Minibinder variants against spermidine N1-acetyltransferase

Target, spermidine N1-acetyltransferase: MVTKLRPLERKDLGFIHQLDNERATMAFWFEEPYESLDELTTLYDKHIHDERERRFVVDVDDEFAGILELVDIDFLHRTTEIQIIIDRSFRGRGLATVAMRKGLDYAFNMINMFKVYLFVDVDNARGLHVYKKLGFVEEGRLRKHFFANGQYHDSFIMGIFKQEIKD

Starting binder, 81 residues: GLDELIREFEREMDEILEKLRNAKTEEDIRKYALEGFKIMAKYYEPILKEAAKTGSELDEYIAVRLFPSYFAEIIDLAFNR

Computed backbone of the complex, before any changes:
Amino acid sequence: MVTKLRPLERKDLGFIHQLDNERATMAFWFEEPYESLDELTTLYDKHIHDERERRFVVDVDDEFAGILELVDIDFLHRTTEIQIIIDRSFRGRGLATVAMRKGLDYAFNMINMFKVYLFVDVDNARGLHVYKKLGFVEEGRLRKHFFANGQYHDSFIMGIFKQEIKD
Amino acid sequence: GLDELIREFEREMDEILEKLRNAKTEEDIRKYALEGFKIMAKYYEPILKEAAKTGSELDEYIAVRLFPSYFAEIIDLAFNR
């Protein structure tokens, strides 16, 4: 099983559209979970050239397994947010950990970030375990950070420096 | 340690949830849901004990939250088909 990151391409948008039921509240291109494929394509065209964003497909043996994104890239302070979504049919294989290591390597070693951070639902124990194992450190809890499924949810904000990455 | 126990728990649970998701008969649905609950019972005390030993609030938080999320998924897959 060969896992890699590759740049997001227009041909991948059908798979991204299908992730609506499985993803966290919002990907960068979506304002709402029920956007049409045409709306997603418009957002792709608008944002593909934004240098403050990097979007990758998590590729497993040439199949679409998920998305990894660096967003809010701040070249002055050298910080960025990382986001990941693994398609349900690819979960349980350790892919989130592998993909996150590759995304962190890109952030720290290719675009010279100083710090990477993320938000995670406080009830997402599986995600929390992945991020803790990678070396992310909890930095705070955001009360009622986002709305989903009829209720507001808290999020942890977690951060990592290059030297904190765990094997 | 704790991370190994959680990894083993998640591996066993994800395997049985995939079988439950793909089950086509009521007999198989009941069988796989029951197996899922048995896996949860097997790991509950060991994971909580190991998490308590770390002295980490985050580790204990994770350990407590793993079980409700898997329980909810079993119920959804078994009864909301």

The site centred on a target helix carrying Ala125, Arg126, Leu128, His129, Lys132 and Lys133, together with the preceding loop from Val122 to Asn124 and a nearby strand residue, Phe156. It offered several positive charges beside a small nonpolar patch, and the binder faced it with helices 1 and 3. All structures and changes in binding described here came from a computational model that predicted and scored the interfaces, and none was measured.

Each design made one replacement in the baseline, meaning the best binder up to that point. Residues numbered above 81 all belong to the target.

With glutamine in place of Ser69, on binder helix 3, computed binding went up. The serine had made no lasting contact with the target. The glutamine hydrogen-bonded to target Asn124 and to the backbone of Ala125 and Arg126, and it rested against Asn124 and Arg126. Its greater length probably let the amide reach the start of the target helix, where backbone groups often lack partners. Elsewhere, binder Asp3 settled against His129 and Leu66 against Arg126, while Tyr61 eased away from Val122. This design became the baseline.

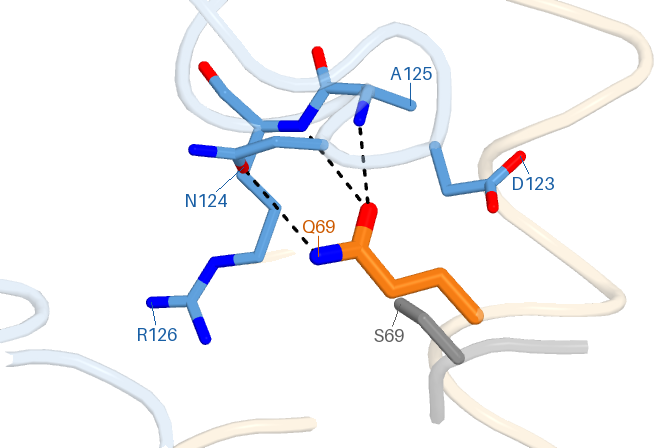
Glutamine (orange) in place of Ser69 (gray), with target Asp123, Asn124, Ala125 and Arg126 in blue. The close-ups each come from a single predicted structure, whose polar contacts are dashed; a bond that most other predictions lack is treated as absent in the text.

Histidine in place of Arg65, also on helix 3, scored above the baseline. The arginine had formed a salt bridge with target Asp123, whereas the histidine only grazed Ala125, and binder Asp3 lost its packing against His129. These contacts did not account for the gain, although they showed that a design could give up a salt bridge and still score higher. His65 was carried forward with Gln69.

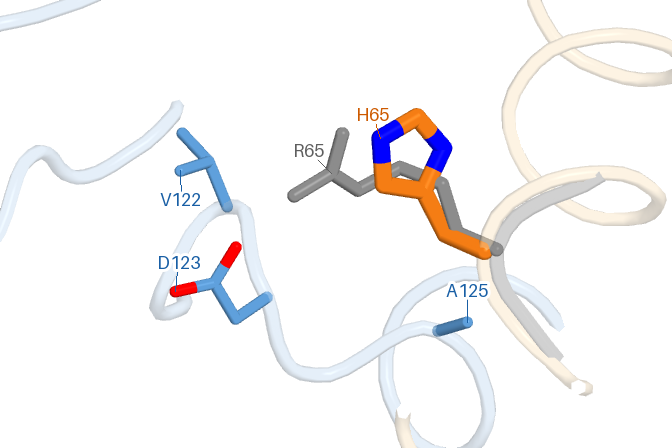
Histidine in place of Arg65, beside target Val122, Asp123 and Ala125.

A design with arginine in place of Tyr61, on helix 3, was inferior by the score. The tyrosine had lain against target Leu128 and Phe156 and hydrogen-bonded to the backbone of Val122. Arginine touched all three, but it lost the hydrogen bond and brought a positive charge close to target Arg141, either of which could have been costly. Binder Ile62 and Leu66 also lost some packing. New links from binder His65 to Asp123 and from Asp76 to Arg88 did not compensate, and Tyr61 stayed.

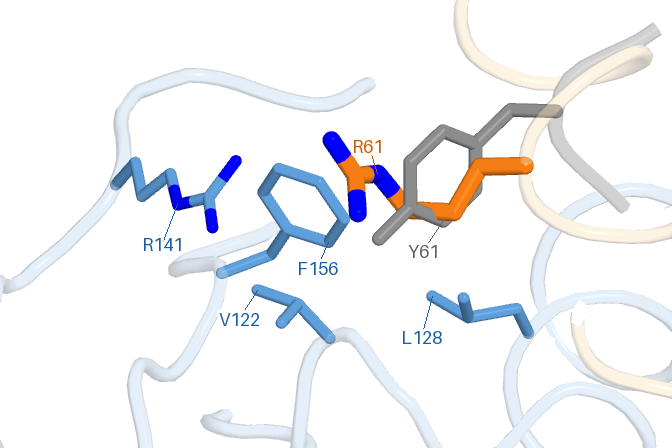
Arginine in place of Tyr61, among target Val122, Leu128, Arg141 and Phe156.

Valine in place of Ile62, on helix 3, sent computed binding far down. The isoleucine had sat against Leu128, His129 and Lys132 in the middle of the target helix. The variant could not be placed reliably on the target, so its contacts were unknown. Valine keeps the branching of isoleucine but is one carbon smaller, which may have left this central spot underfilled. The baseline was unchanged.

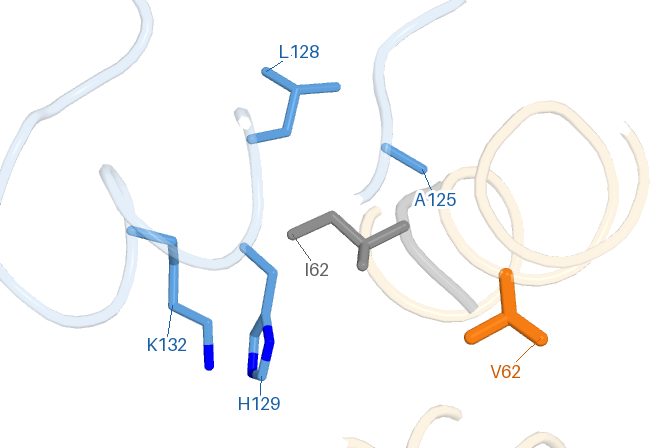
Valine in place of Ile62, overlaid on the baseline pose, with target Ala125, Leu128, His129 and Lys132.

Alanine in place of Leu58, on helix 3, scored far below the baseline. The leucine had leaned on target Lys132, and the alanine design had no dependable predicted arrangement. A lysine offers a stretch of hydrocarbon beneath its charged tip, and a lone methyl group was plausibly too small to cover it. Leu58 was retained.

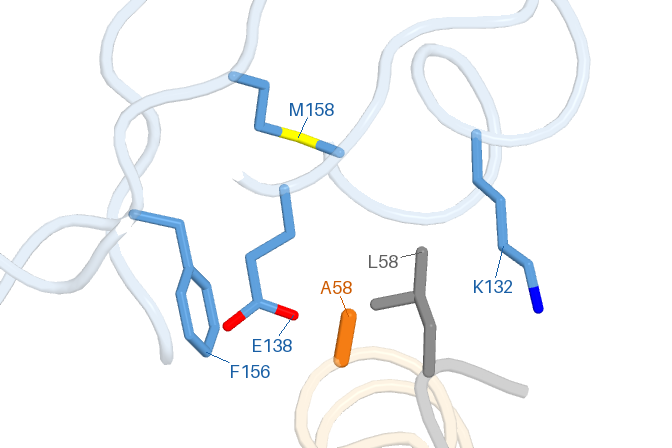
Alanine in place of Leu58, near target Lys132, Glu138, Phe156 and Met158.

On helix 1, glutamate in place of Asp3 was inferior by the score. Both acids hydrogen-bonded to target His129, formed a salt bridge with Lys132 and touched Lys133, and the variant even added a salt bridge from binder Asp76 to Arg88. The contacts therefore left the drop unexplained. One possibility was that a longer, more flexible side chain paid more to hold the same interactions. The baseline kept Asp3.

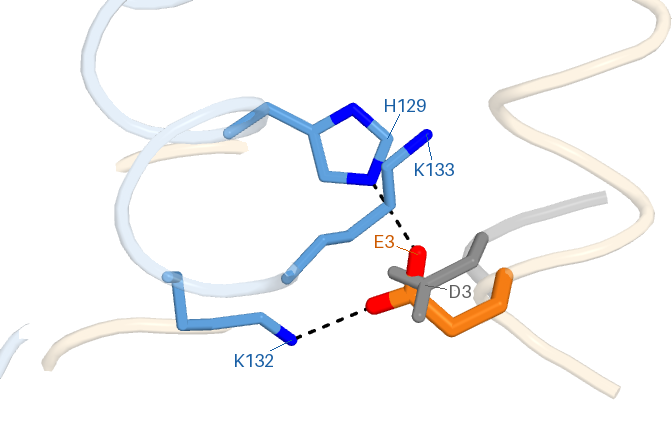
Glutamate in place of Asp3, facing target His129, Lys132 and Lys133.

With methionine in place of Leu58, computed binding went down sharply. No trustworthy pose emerged to show whether the contact with target Lys132 survived. Methionine is nonpolar and close to leucine in size, but unbranched and more flexible, which suggested that shape mattered here as well as hydrophobicity. The replacement was dropped.

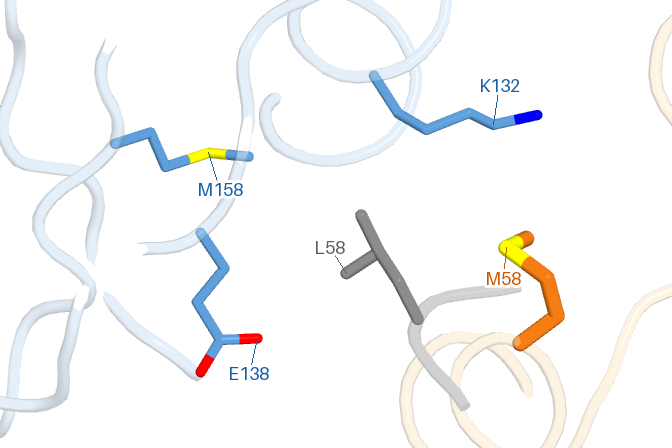
Methionine in place of Leu58, superimposed on the baseline pose, with target Lys132, Glu138 and Met158.

Phenylalanine in place of Tyr61 scored below the baseline. Its ring lay against target Val122, Leu128 and Phe156, but without a hydroxyl it could not hydrogen-bond to the Val122 backbone. No other contacts shifted. Since arginine had also kept the packing and lost this bond, the hydroxyl appeared to be a useful part of the interface. Tyrosine remained.

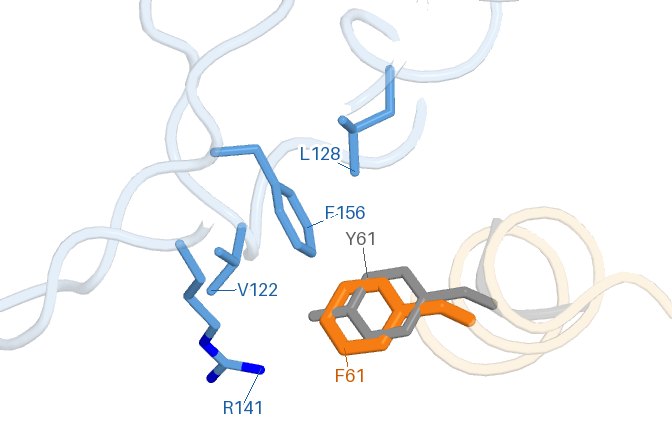
Phenylalanine in place of Tyr61, with target Val122, Leu128, Arg141 and Phe156.

The design with histidine in place of Leu58 was far inferior by the score and was set aside. Its position on the target was too uncertain for contacts to be read. A flat, polar ring was presumably a poor substitute for the branched hydrocarbon that had lain along target Lys132.

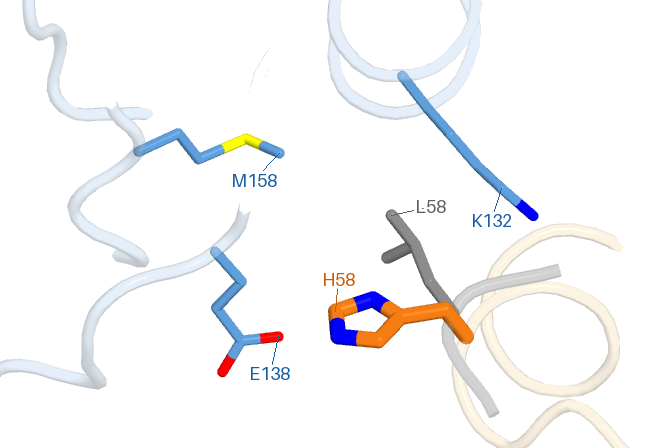
Histidine in place of Leu58, next to target Lys132, Glu138 and Met158.

Serine in place of Asp59, on helix 3, brought computed binding down steeply. The aspartate had formed a salt bridge with target Lys132, and the variant gave no convincing bound arrangement. Being short and neutral, serine could not supply that charge pair, which probably helped fix helix 3 against the target. Asp59 was kept.

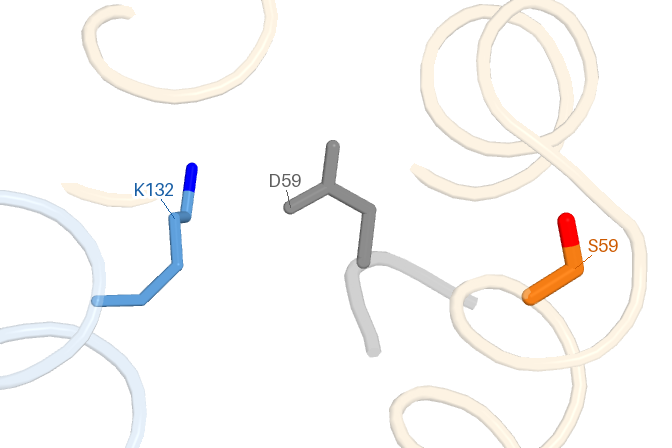
Serine in place of Asp59, laid onto the baseline pose, with target Lys132.

With leucine in place of His65, the design scored far below the baseline. The histidine had made only glancing contact with target Ala125, yet the leucine variant could not be positioned with any certainty. So light a contact did not explain so large a loss, though a wholly nonpolar side chain may have been ill suited to a position near target Asp123. His65 stayed.

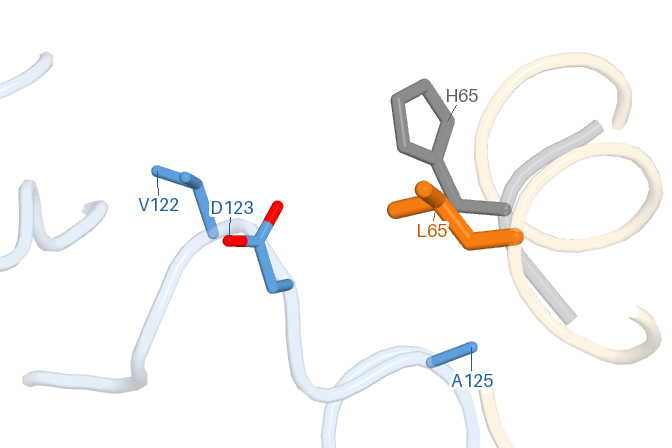
Leucine in place of His65, beside target Val122, Asp123 and Ala125.

Glutamate in place of Asp14, on helix 1, left computed binding about level. Either acid formed a salt bridge with target Arg126. The glutamate also lay against Arg91 and Gly92, and binder Glu73 paired with Arg91, without a net benefit. The position seemed to accept either length as long as the charge pair held. The baseline retained Asp14.

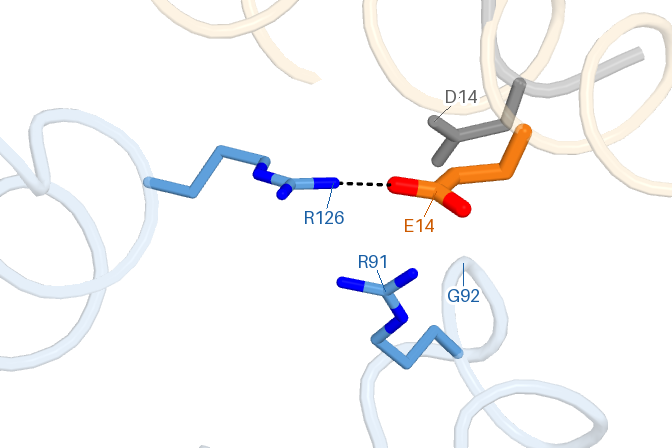
Glutamate in place of Asp14, near target Arg91, Gly92 and Arg126.

Asparagine in place of His65 was inferior by the score and was not adopted. Like histidine, it merely brushed target Ala125, so the contacts offered no reason for the difference. The loss was smaller than with leucine, consistent with a preference for a polar residue, and histidine stood above both of the other polar residues tried there.

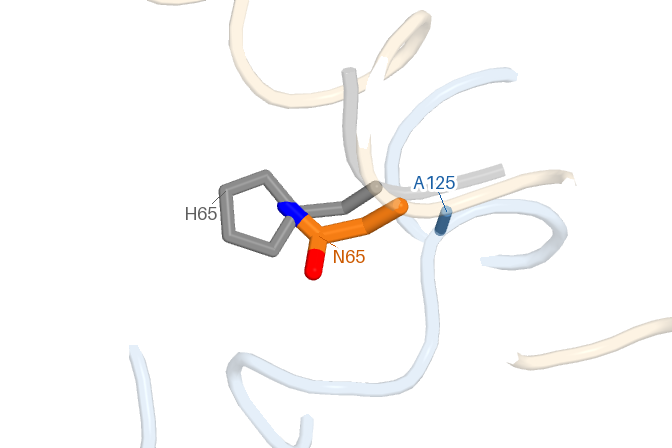
Asparagine in place of His65, with target Ala125.

With valine in place of Gln69, computed binding went down. Valine still touched target Arg126, but it gave up the contact with Asn124 and all of the glutamine's hydrogen bonds. Binder Arg21 no longer sat near the like charge of target Arg88, which was not enough to offset the loss. Together with the serine comparison, this suggested that the position needed both reach and a polar tip. Gln69 was retained.

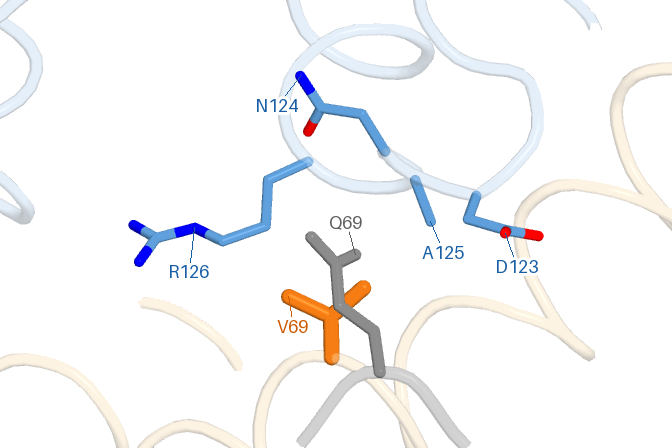
Valine in place of Gln69, alongside target Asp123, Asn124, Ala125 and Arg126.

Arginine in place of Leu58 scored far below the baseline. The prediction did not settle on a reliable complex, but in the baseline arrangement arginine would have put a positive charge beside target Lys132. Repulsion could be only part of the story, because alanine, methionine and histidine had also fallen far short. Loss of leucine's particular fit was the likelier common cause, and Leu58 stayed.

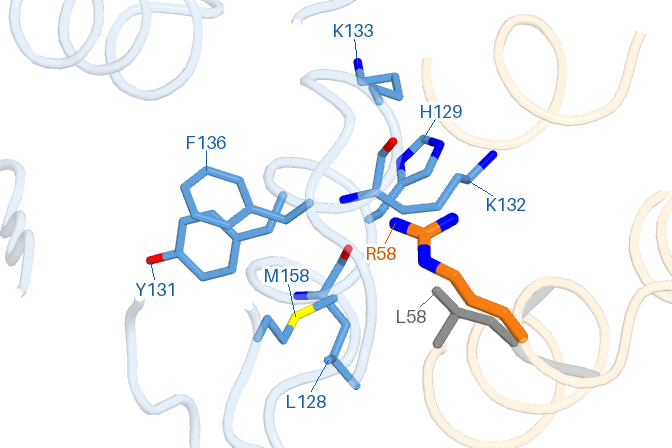
Arginine in place of Leu58, overlaid on the baseline pose, with target residues including Leu128, Tyr131, Lys132 and Phe136.

Aspartate in place of Arg7, on helix 1, was superior by the score. The arginine had held a positive charge close to target Lys133, and the aspartate formed a salt bridge with that same lysine. With no other contacts changing, the gain most likely came from turning a repulsion into an attraction. Asp7 joined His65 and Gln69 in the baseline.

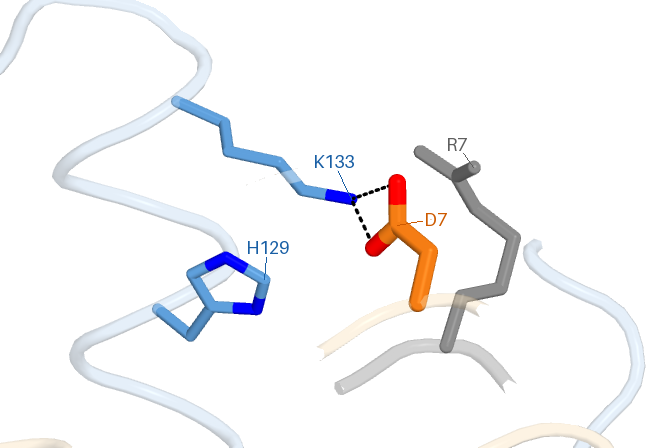
Aspartate in place of Arg7, facing target His129 and Lys133.

Lysine in place of Ile62 took computed binding far down. It still lay against target Leu128 and His129 and hydrogen-bonded to the latter, but it traded packing on Lys132 for a close approach of like charges. Binder Asp3 lost its hydrogen bond to His129 and its contact with Lys133, and Tyr61 lost its bond to Val122. Binder Asp7 gained a hydrogen bond to His129, while Glu57 paired with Arg141 but approached the like charge of Glu138. A charge in this nonpolar position appeared to disturb the surrounding interface, and it was not carried forward.

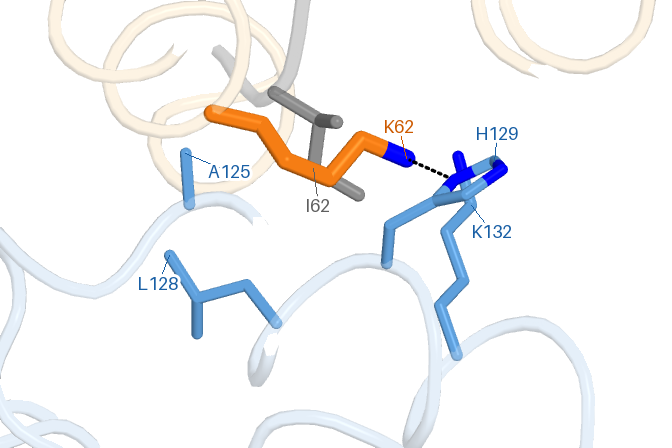
Lysine in place of Ile62, among target Ala125, Leu128, His129 and Lys132.

The design with leucine in place of Ile62 scored below the baseline. Leucine kept the contacts with target Leu128 and His129 but touched Ala125 instead of Lys132, and binder Leu58 picked up a contact with Leu128. The loss was milder than with valine or lysine, suggesting that nonpolar bulk preserved part of the fit and that isoleucine's branching completed it. Ile62 remained.

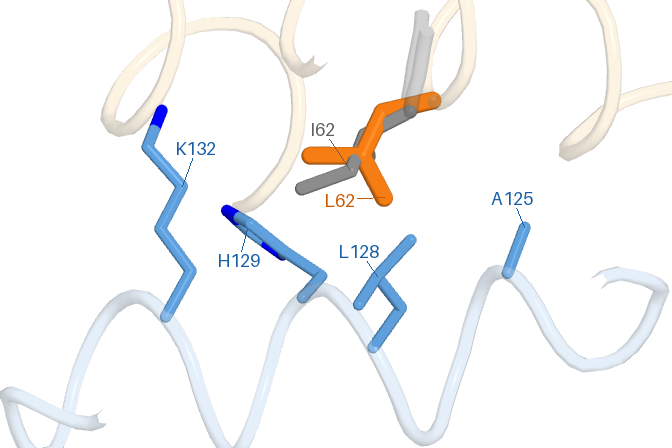
Leucine in place of Ile62, with target Ala125, Leu128, His129 and Lys132.

The best design overall carried aspartate in place of Arg7, histidine in place of Arg65 and glutamine in place of Ser69. It scored far above the starting binder, and its interface was predicted with confidence.

Best design: GLDELIDEFEREMDEILEKLRNAKTEEDIRKYALEGFKIMAKYYEPILKEAAKTGSELDEYIAVHLFPQYFAEIIDLAFNR

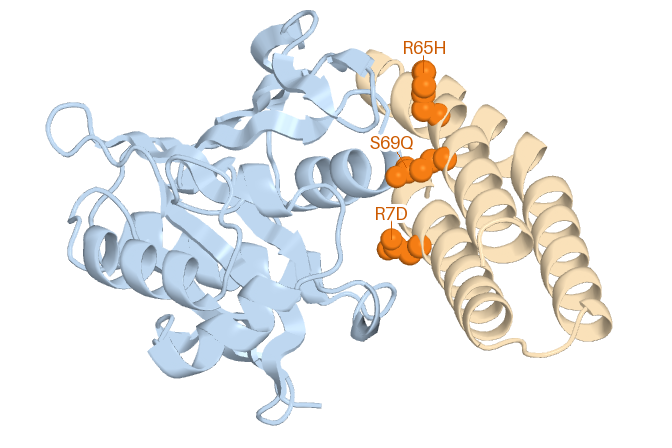
The whole complex, with the target in pale blue, the binder in pale orange, and binder Asp7, His65 and Gln69 as orange spheres.

Overall, the predictions favored a binder that met the target's basic helix with acidic side chains: Asp3 and Asp59 at target Lys132, Asp7 at Lys133, and Asp14 and Glu73 at Arg126. Aspartate was preferred at position 3, while either acid served at 14. They also favored closely fitted packing, with binder Leu58 along Lys132 and Ile62 against Leu128, His129 and Lys132. Binder Ile6, Leu66 and Tyr70 added contacts but, like Glu73, were never varied. Side chains able to hydrogen-bond to the target backbone scored best at two positions, tyrosine at 61 and glutamine at 69, and histidine was preferred at 65 for reasons the contacts did not reveal.

By the same predictions, the things to avoid were positive charges near target Lys132, Lys133 or Arg141, loss of the acid at binder position 59, leucine at 65, and removal of the hydrogen-bonding groups at 61 and 69. At positions 58 and 62, even conservative changes of size or shape lowered computed binding.